The target is a bacterial DUF4129 domain-containing protein.

Target sequence: MVRHSLTGPPDPGAPDRLTFIYRADVVEHLWRHGVHPTPSTPPERVREFVRELYKYEIRQLRGRMLRNEFPRAQYATRVEDLRRRYAVLSLVPRQFLA

Starting minibinder sequence: NKEIEDDYQYIKDFEKTFKSILKIKDRELRKSRLEFLHQQLKKFAKALMKRQKKTKDPEEKAAIEAFIDILKRLMKAVYKEYKALQ

The two are predicted to dock like this:
Amino acid sequence: MVRHSLTGPPDPGAPDRLTFIYRADVVEHLWRHGVHPTPSTPPERVREFVRELYKYEIRQLRGRMLRNEFPRAQYATRVEDLRRRYAVLSLVPRQFLA
Amino acid sequence: NKEIEDDYQYIKDFEKTFKSILKIKDRELRKSRLEFLHQQLKKFAKALMKRQKKTKDPEEKAAIEAFIDILKRLMKAVYKEYKALQ
């Protein structure tokens, strides 16, 4: 039986196994959302996190409309503004990378 | 174990996201992002608990348990910051 090196969780201080180089324009967009990928961060996880954040913000915006916090006629425009702030989601995960 | 290494990296990304959120100057935006992060941490912890119940490998079980403990501590820290803004 072959003994494996998988004897426990990775050491938090272990050197990164670098595989990902992000496009600079994508990184700038991610920073606006508070997202700071490392070279070890898969773009699939980054995109999914940003997508979940977008969905959260849409739900918050809908709630504000239902509570009459702004005129309901403005809802469509506010949704479009929000969508523009998340334009990075028009890219597939591989397109996040240089 | 690739899956465990991926889980560990995701936790590191959560920690970095937390630090980044604390730098947000807009109080209401910072509060909203803390709530969102807490929800995402809870979601991931639940996924790990579910996977832990299904795995038979004792080393994998122990690794997942350690990650859940880290996530619970991180969730407490995030919640503390959120409450400070109430």

All structures and binding effects described here are model predictions, and experiments might show something different.

The first mutant changes binder Arg33 to Leu. This arginine, in helix 2, forms a salt bridge with target Glu57, hydrogen bonds to the backbone of target His33 and rests against Leu53. The predicted effect is strongly negative, and the starting design remains the current lead. The mutant cannot be placed reliably on the target. Leucine has neither a charge nor a side-chain hydrogen bond donor, so the loss of the polar links is the likely cause.

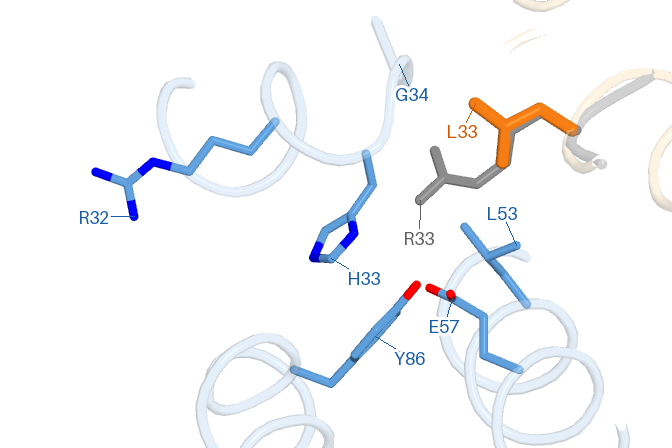
Binder Arg33 to Leu, superimposed near target His33, Leu53 and Glu57, with the old side chain gray, the new one orange and target residues blue. Here and below, any dashes link polar atoms that lie close in one sampled model; the description keeps to bonds found in a majority of the models.

In binder helix 1, Tyr10, which lies against target Arg45, is changed to His. This mutant ranks far higher and becomes the current lead. His10 keeps the Arg45 contact, while binder Asp13 gains a salt bridge to that arginine and binder Thr17 gains a hydrogen bond to the backbone of target Gly34. Binder Lys16 loses touch with target His36. The smaller ring may leave room for Asp13 and Arg45 to pair.

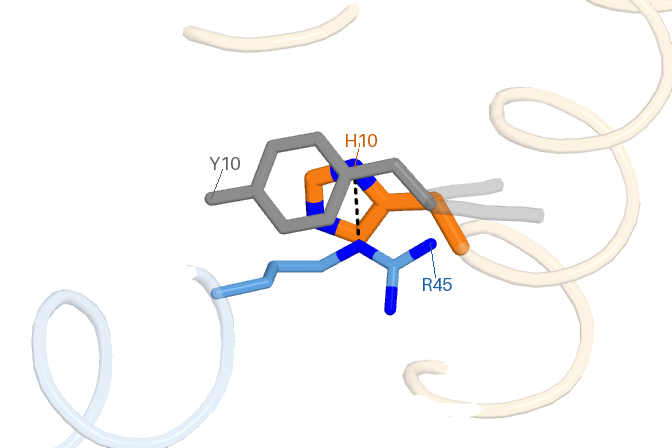
Binder Tyr10 to His, beside target Arg45.

Binder Met49 to Gln alters a helix 2 residue that has no lasting contact with the target. The predicted effect is neutral, and the mutation is not carried forward. Gln49 makes no stable contact either, which probably explains why a polar side chain can replace a hydrophobic one here.

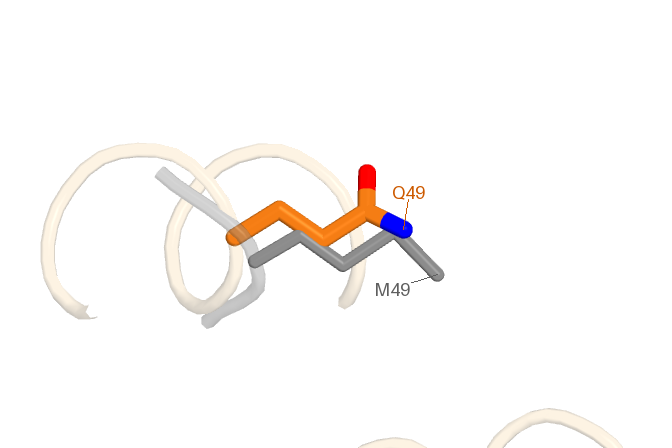
Binder Met49 to Gln, with no target residue near enough to draw.

A double mutant in binder helix 2 combines Gln39 to Tyr with Lys43 to Leu. Gln39 leans on target Tyr56, and Lys43 forms a salt bridge with target Glu52. The pair is strongly disfavored by the calculation and is dropped. Neither new residue engages the target, the binder shifts, and hydrogen bonds to target Thr38, Gly34 and Tyr56 disappear, although one to His33 is gained. Removing the charge opposite Glu52 is a plausible cause, but the bulkier residue at 39 could also contribute.

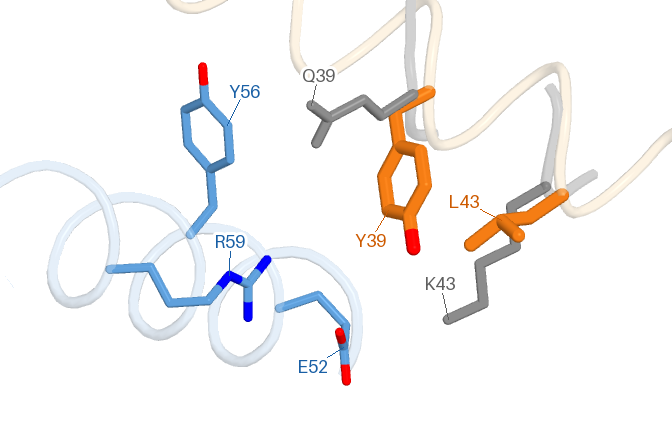
Binder Gln39 to Tyr and Lys43 to Leu, with target Glu52, Tyr56 and Arg59.

Binder Asp13 to Ala shortens a helix 1 side chain that touches and hydrogen bonds to target Thr41 and pairs with target Arg45. The mutant ranks far lower, so Asp13 stays. Ala13 only grazes target His36, Thr38 and Thr41, and binder Thr17 loses its bond to Gly34. New contacts from binder Lys16 and Ser20 to His36 do not compensate. The carboxylate appears to matter because it serves both a hydroxyl and a positive charge on the target.

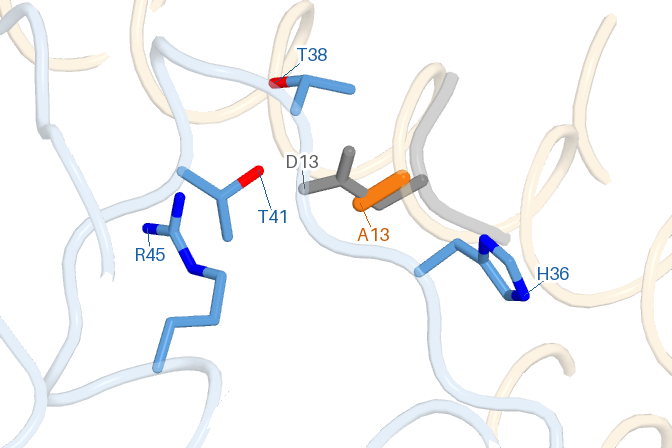
Binder Asp13 to Ala, with target His36, Thr38, Thr41 and Arg45.

Binder Ser32, in helix 2, is linked to target Tyr56 by a backbone hydrogen bond and is changed to Phe. The calculation strongly disfavors this mutation, and the current lead stands. No dependable binding arrangement emerges. A backbone bond requires a close approach, which a large ring may obstruct.

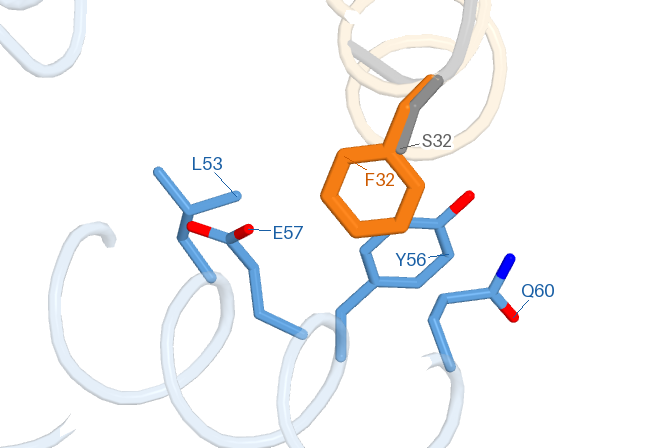
Binder Ser32 to Phe, superimposed near target Leu53, Tyr56, Glu57 and Gln60.

The next mutant pairs binder Ser20 to Gly with Glu35 to Asp. Ser20, in helix 1, touches target Gly34 and hydrogen bonds to His36, while Glu35, in helix 2, hydrogen bonds to target Tyr56. The predicted effect is positive, and both mutations enter the current lead. Asp35 keeps the hydrogen bond and also settles against Tyr56, whereas Gly20 only brushes His36. Binder Lys16 regains His36, and binder Thr17 loses its bond to Gly34. The shorter acid may fit the tyrosine more closely, though neither mutation can be credited alone.

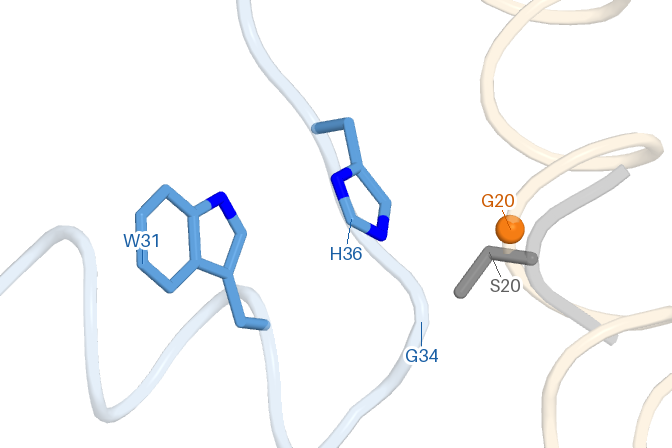
Binder Ser20 to Gly, with target Trp31, Gly34 and His36.

Binder Phe36 to Lys is combined with Gln40 to Tyr, both in helix 2. Phe36 sits among target Phe49, Glu52, Leu53 and Tyr56, and Gln40 touches Phe49. This mutant ranks far below the current lead and is discarded. Neither replacement holds a contact, and the binder moves, losing the salt bridge to target Arg45 and some of its hold on Tyr56. A charged lysine is probably a poor substitute for a ring in this largely hydrophobic patch, although Tyr40 may share the blame.

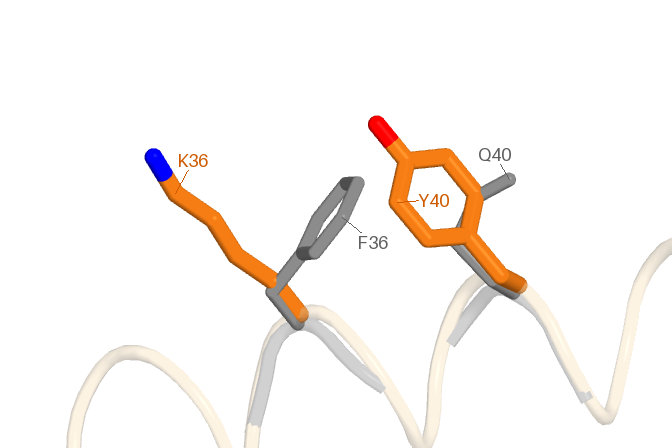
Binder Phe36 to Lys and Gln40 to Tyr in superimposed binders, with no target residue near enough to draw.

Binder Ser32 to Asp places a charge at the residue joined to target Tyr56 through a backbone hydrogen bond. The predicted effect is strongly negative, and serine is retained. The binder adopts a different orientation, in which Asp32 has no persistent partner. Taken with the Phe mutant, this suggests a tight site that accepts little beyond serine's size, and nearby target Glu57 may also repel an acid.

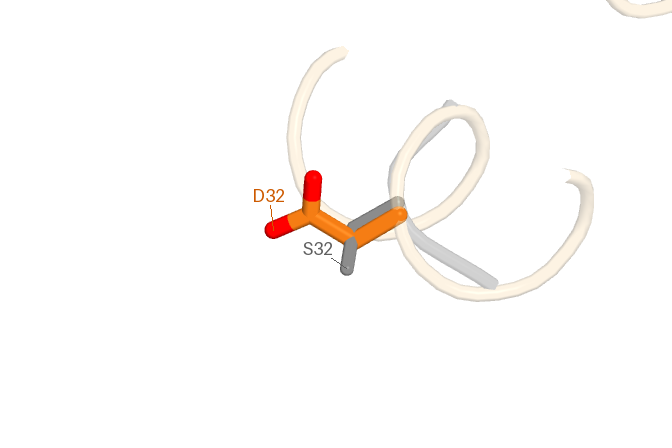
Binder Ser32 to Asp in superimposed binders, with no target residue near enough to draw.

Binder Gln9 to Leu and His10 to Trp change adjacent helix 1 residues. Gln9 hydrogen bonds to target Thr38 and touches Ser40, and His10 lies against target Arg45. The combination is disfavored and is not kept. Trp10 still meets Arg45, but Leu9 leaves the target, and new contacts appear from binder Ile21 to target Gly34 and from binder Arg33 to target His33. Leucine may suit the hydroxyl-bearing loop poorly, or tryptophan may reverse the benefit of a small ring at 10.

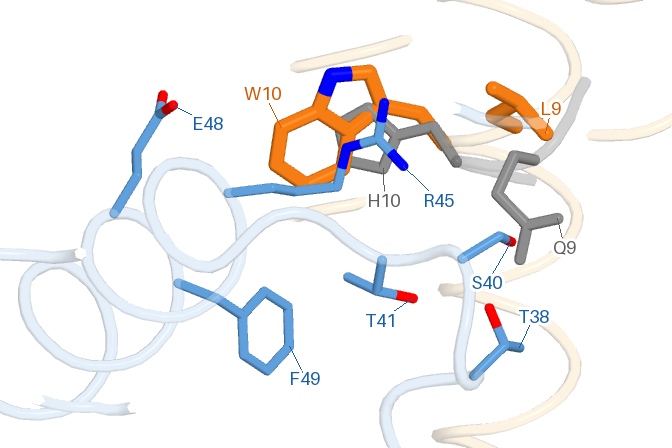
Binder Gln9 to Leu and His10 to Trp, with target Thr38, Ser40, Thr41, Arg45, Glu48 and Phe49.

Binder Asp7, in helix 1, is changed to Ser. It pairs with target Arg45 in the starting design but has no regular partner in the current lead. The ranking is essentially unchanged, and Asp7 stays. Ser7 also remains clear of the target. With binder Asp13 now paired with Arg45, the charge at 7 seems dispensable.

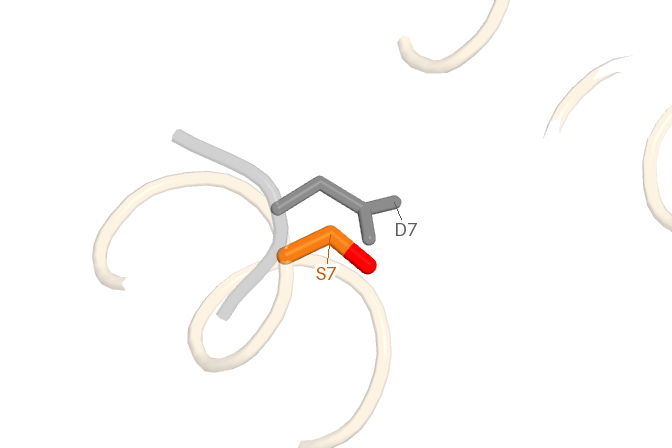
Binder Asp7 to Ser, with no target residue near enough to draw.

Binder Phe36 to Ile puts a branched aliphatic side chain in place of the ring that contacts target Phe49, Glu52, Leu53 and Tyr56. The mutant is strongly disfavored, leaving the current lead in place. Ile36 reaches only Leu53 and Tyr56. Binder Leu37 and Gln40 pick up Phe49 and Glu52, respectively, but the backbone bond between binder Ser32 and Tyr56 is lost. Hydrophobicity alone appears insufficient, and the patch probably needs the reach and flat shape of phenylalanine.

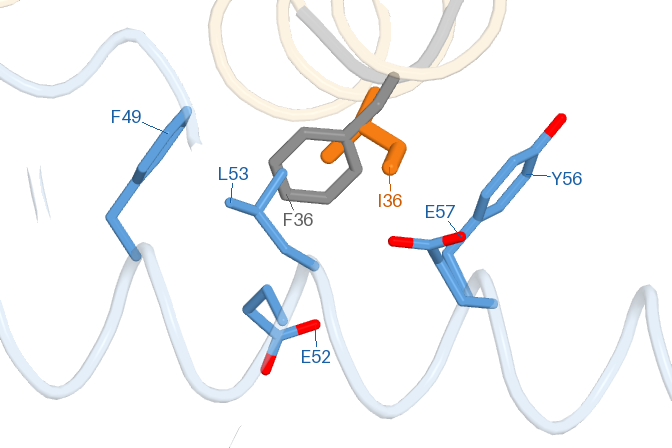
Binder Phe36 to Ile, with target Phe49, Glu52, Leu53, Tyr56 and Glu57.

Binder Arg33 to Gln neutralizes the side chain that lies along target Leu53 and pairs with Glu57. It ranks far lower and is set aside. The binder docks differently, with Gln33 making no sustained contact. Since both a hydrophobic and a neutral polar replacement fare badly, arginine's positive charge and length are probably what this site requires.

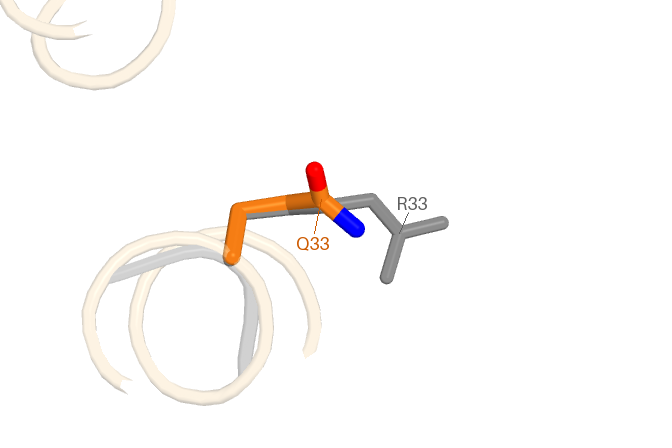
Binder Arg33 to Gln in superimposed binders, with no target residue near enough to draw.

Binder His10 to Trp is now combined with Gln39 to Phe. The original residues touch target Arg45 and Tyr56, respectively. The predicted effect is strongly negative, and neither mutation is adopted. Trp10 contacts target Arg45 and Glu48, while Phe39 meets Arg59 in place of Tyr56. Binder Gln9 loses target Ser40, and binder Gln40 trades Phe49 for Glu52, although new contacts form with target Thr38 and Gly34. Both aromatic replacements tried at 39 give up Tyr56, which hints at a poor fit, but neither is tested alone.

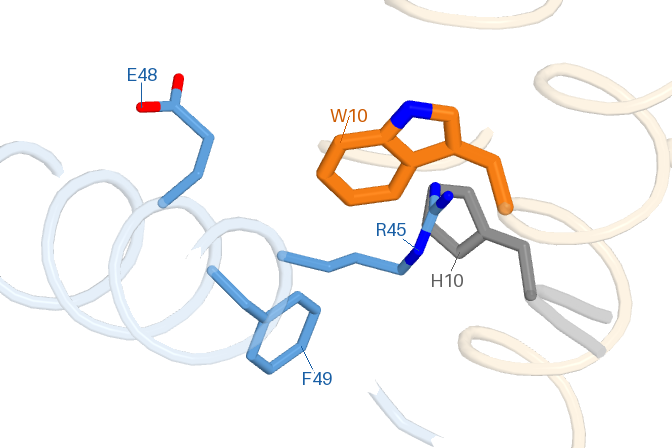
Binder His10 to Trp, with target Arg45, Glu48 and Phe49.

Binder Leu37, a helix 2 residue in marginal contact with target Phe49, is changed to Arg. The calculation ranks this mutant far lower, so leucine is kept. Arg37 is just as marginal, but binder Thr17 and Gln40 both lose Phe49. The damage thus seems indirect: a long, charged side chain may disturb the way the binder's helices sit together over this ring.

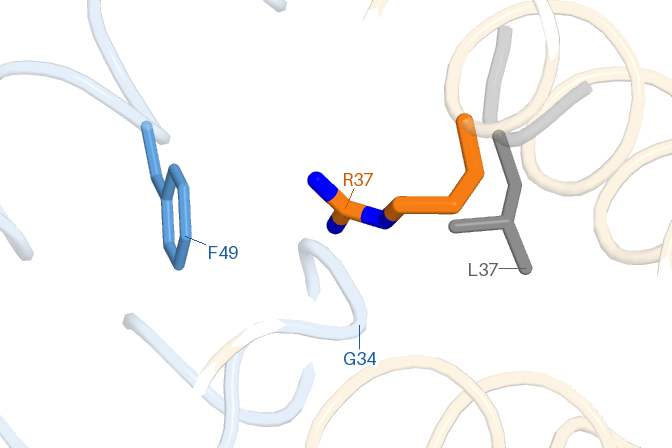
Binder Leu37 to Arg, with target Gly34 and Phe49.

Another mutant carries binder Gln9 to Asn and Phe36 to Trp. Gln9 contacts target Thr38 and Ser40, and Phe36 spans target Phe49, Glu52, Leu53 and Tyr56. The predicted effect is negative, and the current lead is unchanged. Asn9 loses the Thr38 hydrogen bond and only skims Ser40 and Arg45. Trp36 keeps the hydrophobic partners but not Glu52, and the Phe49 contact passes from binder Thr17 and Gln40 to His10 and Asp13. The larger ring may rearrange the packing, though the shorter amide could also account for the decline.

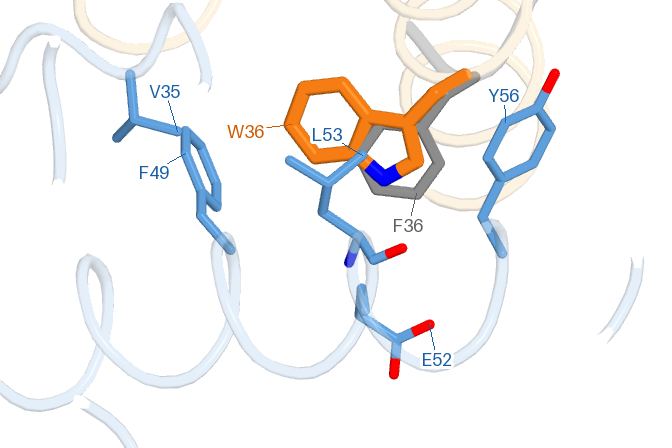
Binder Phe36 to Trp, with target Val35, Phe49, Glu52, Leu53 and Tyr56.

Binder Asp35 to Gly removes a side chain that both hydrogen bonds to target Tyr56 and rests against it. This mutant is disfavored by the calculation, and Asp35 stays. Gly35 hardly reaches the tyrosine, and the backbone bond between binder Ser32 and Tyr56 also goes, while contacts form with target Thr38 and His33. The weaker hold on Tyr56 is the likely reason, perhaps compounded by glycine's tendency to loosen a helix.

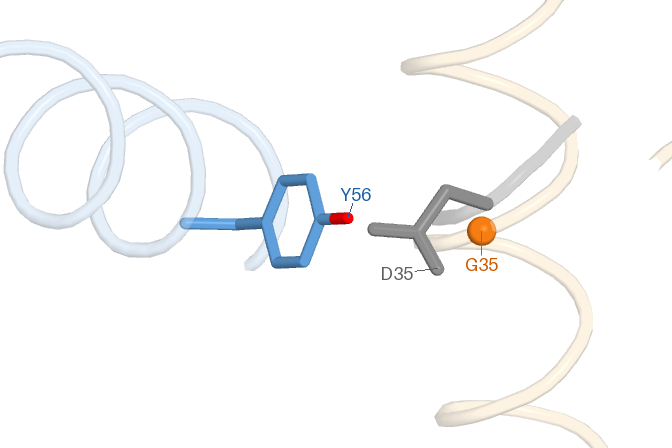
Binder Asp35 to Gly, beside target Tyr56.

Binder Lys16, which extends from helix 1 to touch target His36, is changed to Leu. The mutation is favored by the calculation and joins the current lead. Leu16 makes only glancing contacts with target Gly34, His36 and Thr38, and binder Gln9 loses its hydrogen bond to Thr38. These contacts do not explain the gain. Leucine may support the helix or be easier to shield from water beside this loop.

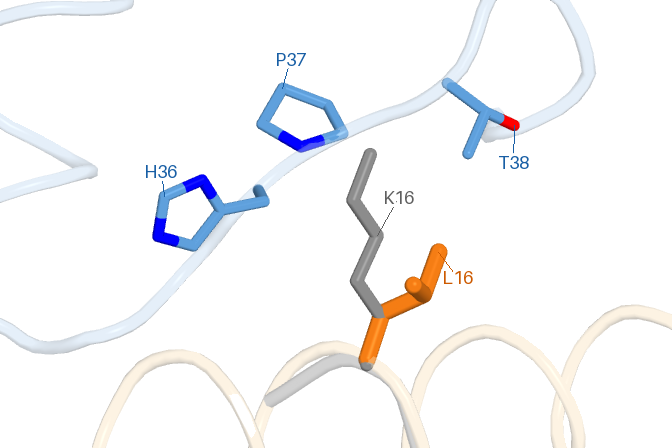
Binder Lys16 to Leu, with target His36, Pro37 and Thr38.

Binder Ser32 to Gly is paired with Asp69 to Ala. Ser32 has the backbone hydrogen bond to target Tyr56, while Asp69, in helix 3, makes no consistent target contact. The predicted effect is neutral, and neither mutation is carried forward. Gly32 preserves the bond, Ala69 stays off the target, and binder Arg33 gains a hydrogen bond to the backbone of target His33. Alongside the Phe and Asp mutants, this suggests that small size matters more at 32 than the serine hydroxyl does.

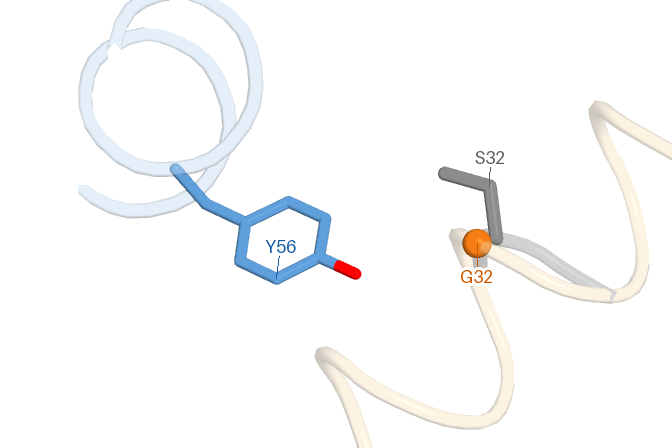
Binder Ser32 to Gly, beside target Tyr56.

The best design overall carries Tyr10 to His, Lys16 to Leu, Ser20 to Gly and Glu35 to Asp. It ranks far higher than the starting design, and its interface is predicted with confidence.

Final sequence: NKEIEDDYQHIKDFELTFKGILKIKDRELRKSRLDFLHQQLKKFAKALMKRQKKTKDPEEKAAIEAFIDILKRLMKAVYKEYKALQ

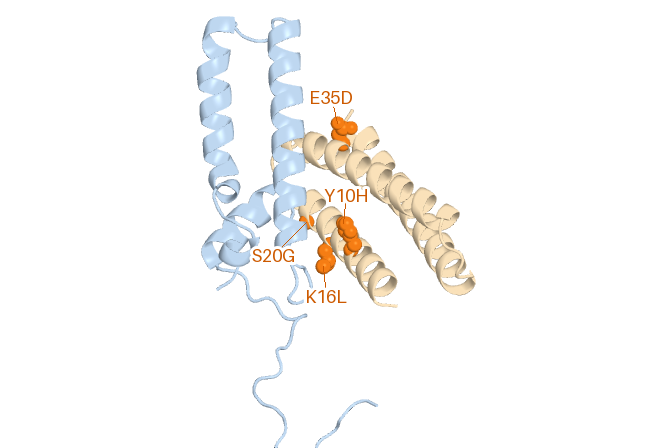
The final complex, with the target pale blue, the binder pale orange and the side chains that differ from the start shown as orange spheres.

The predictions favor a binder whose helix 2 covers the target patch formed by Phe49, Leu53 and Tyr56. Phenylalanine is the preferred residue at binder position 36, flanked by Gln39 on Tyr56 and Gln40 on Phe49, with an uncharged Leu37 nearby. Target Tyr56 is best met by a short hydrogen bond acceptor at 35 and a very small residue at 32. Positive charges complement the acids bordering the patch: Arg33 pairs with target Glu57 and also hydrogen bonds to target His33 and Tyr86, while Lys43 pairs with Glu52, although its contribution is not isolated.

On helix 1, the predictions favor an acid at 13 to link target Thr41 and Arg45, and histidine over tyrosine at 10. Binder Asp6 adds a backbone hydrogen bond to Arg45, and Thr17 rests on Phe49. Leucine is preferred to lysine at 16, and glycine at 20 is supported only together with Asp35. Binder positions 7, 49 and 69 appear tolerant of the substitutions tried. The changes to avoid are removing the charge at 13 or 33, adding bulk or an acid at 32, stripping the side chain from 35, replacing the ring at 36 and placing arginine at 37. Larger rings at 10, 36, 39 and 40 and replacements for Gln9 also rank lower, but that evidence comes only from double mutants.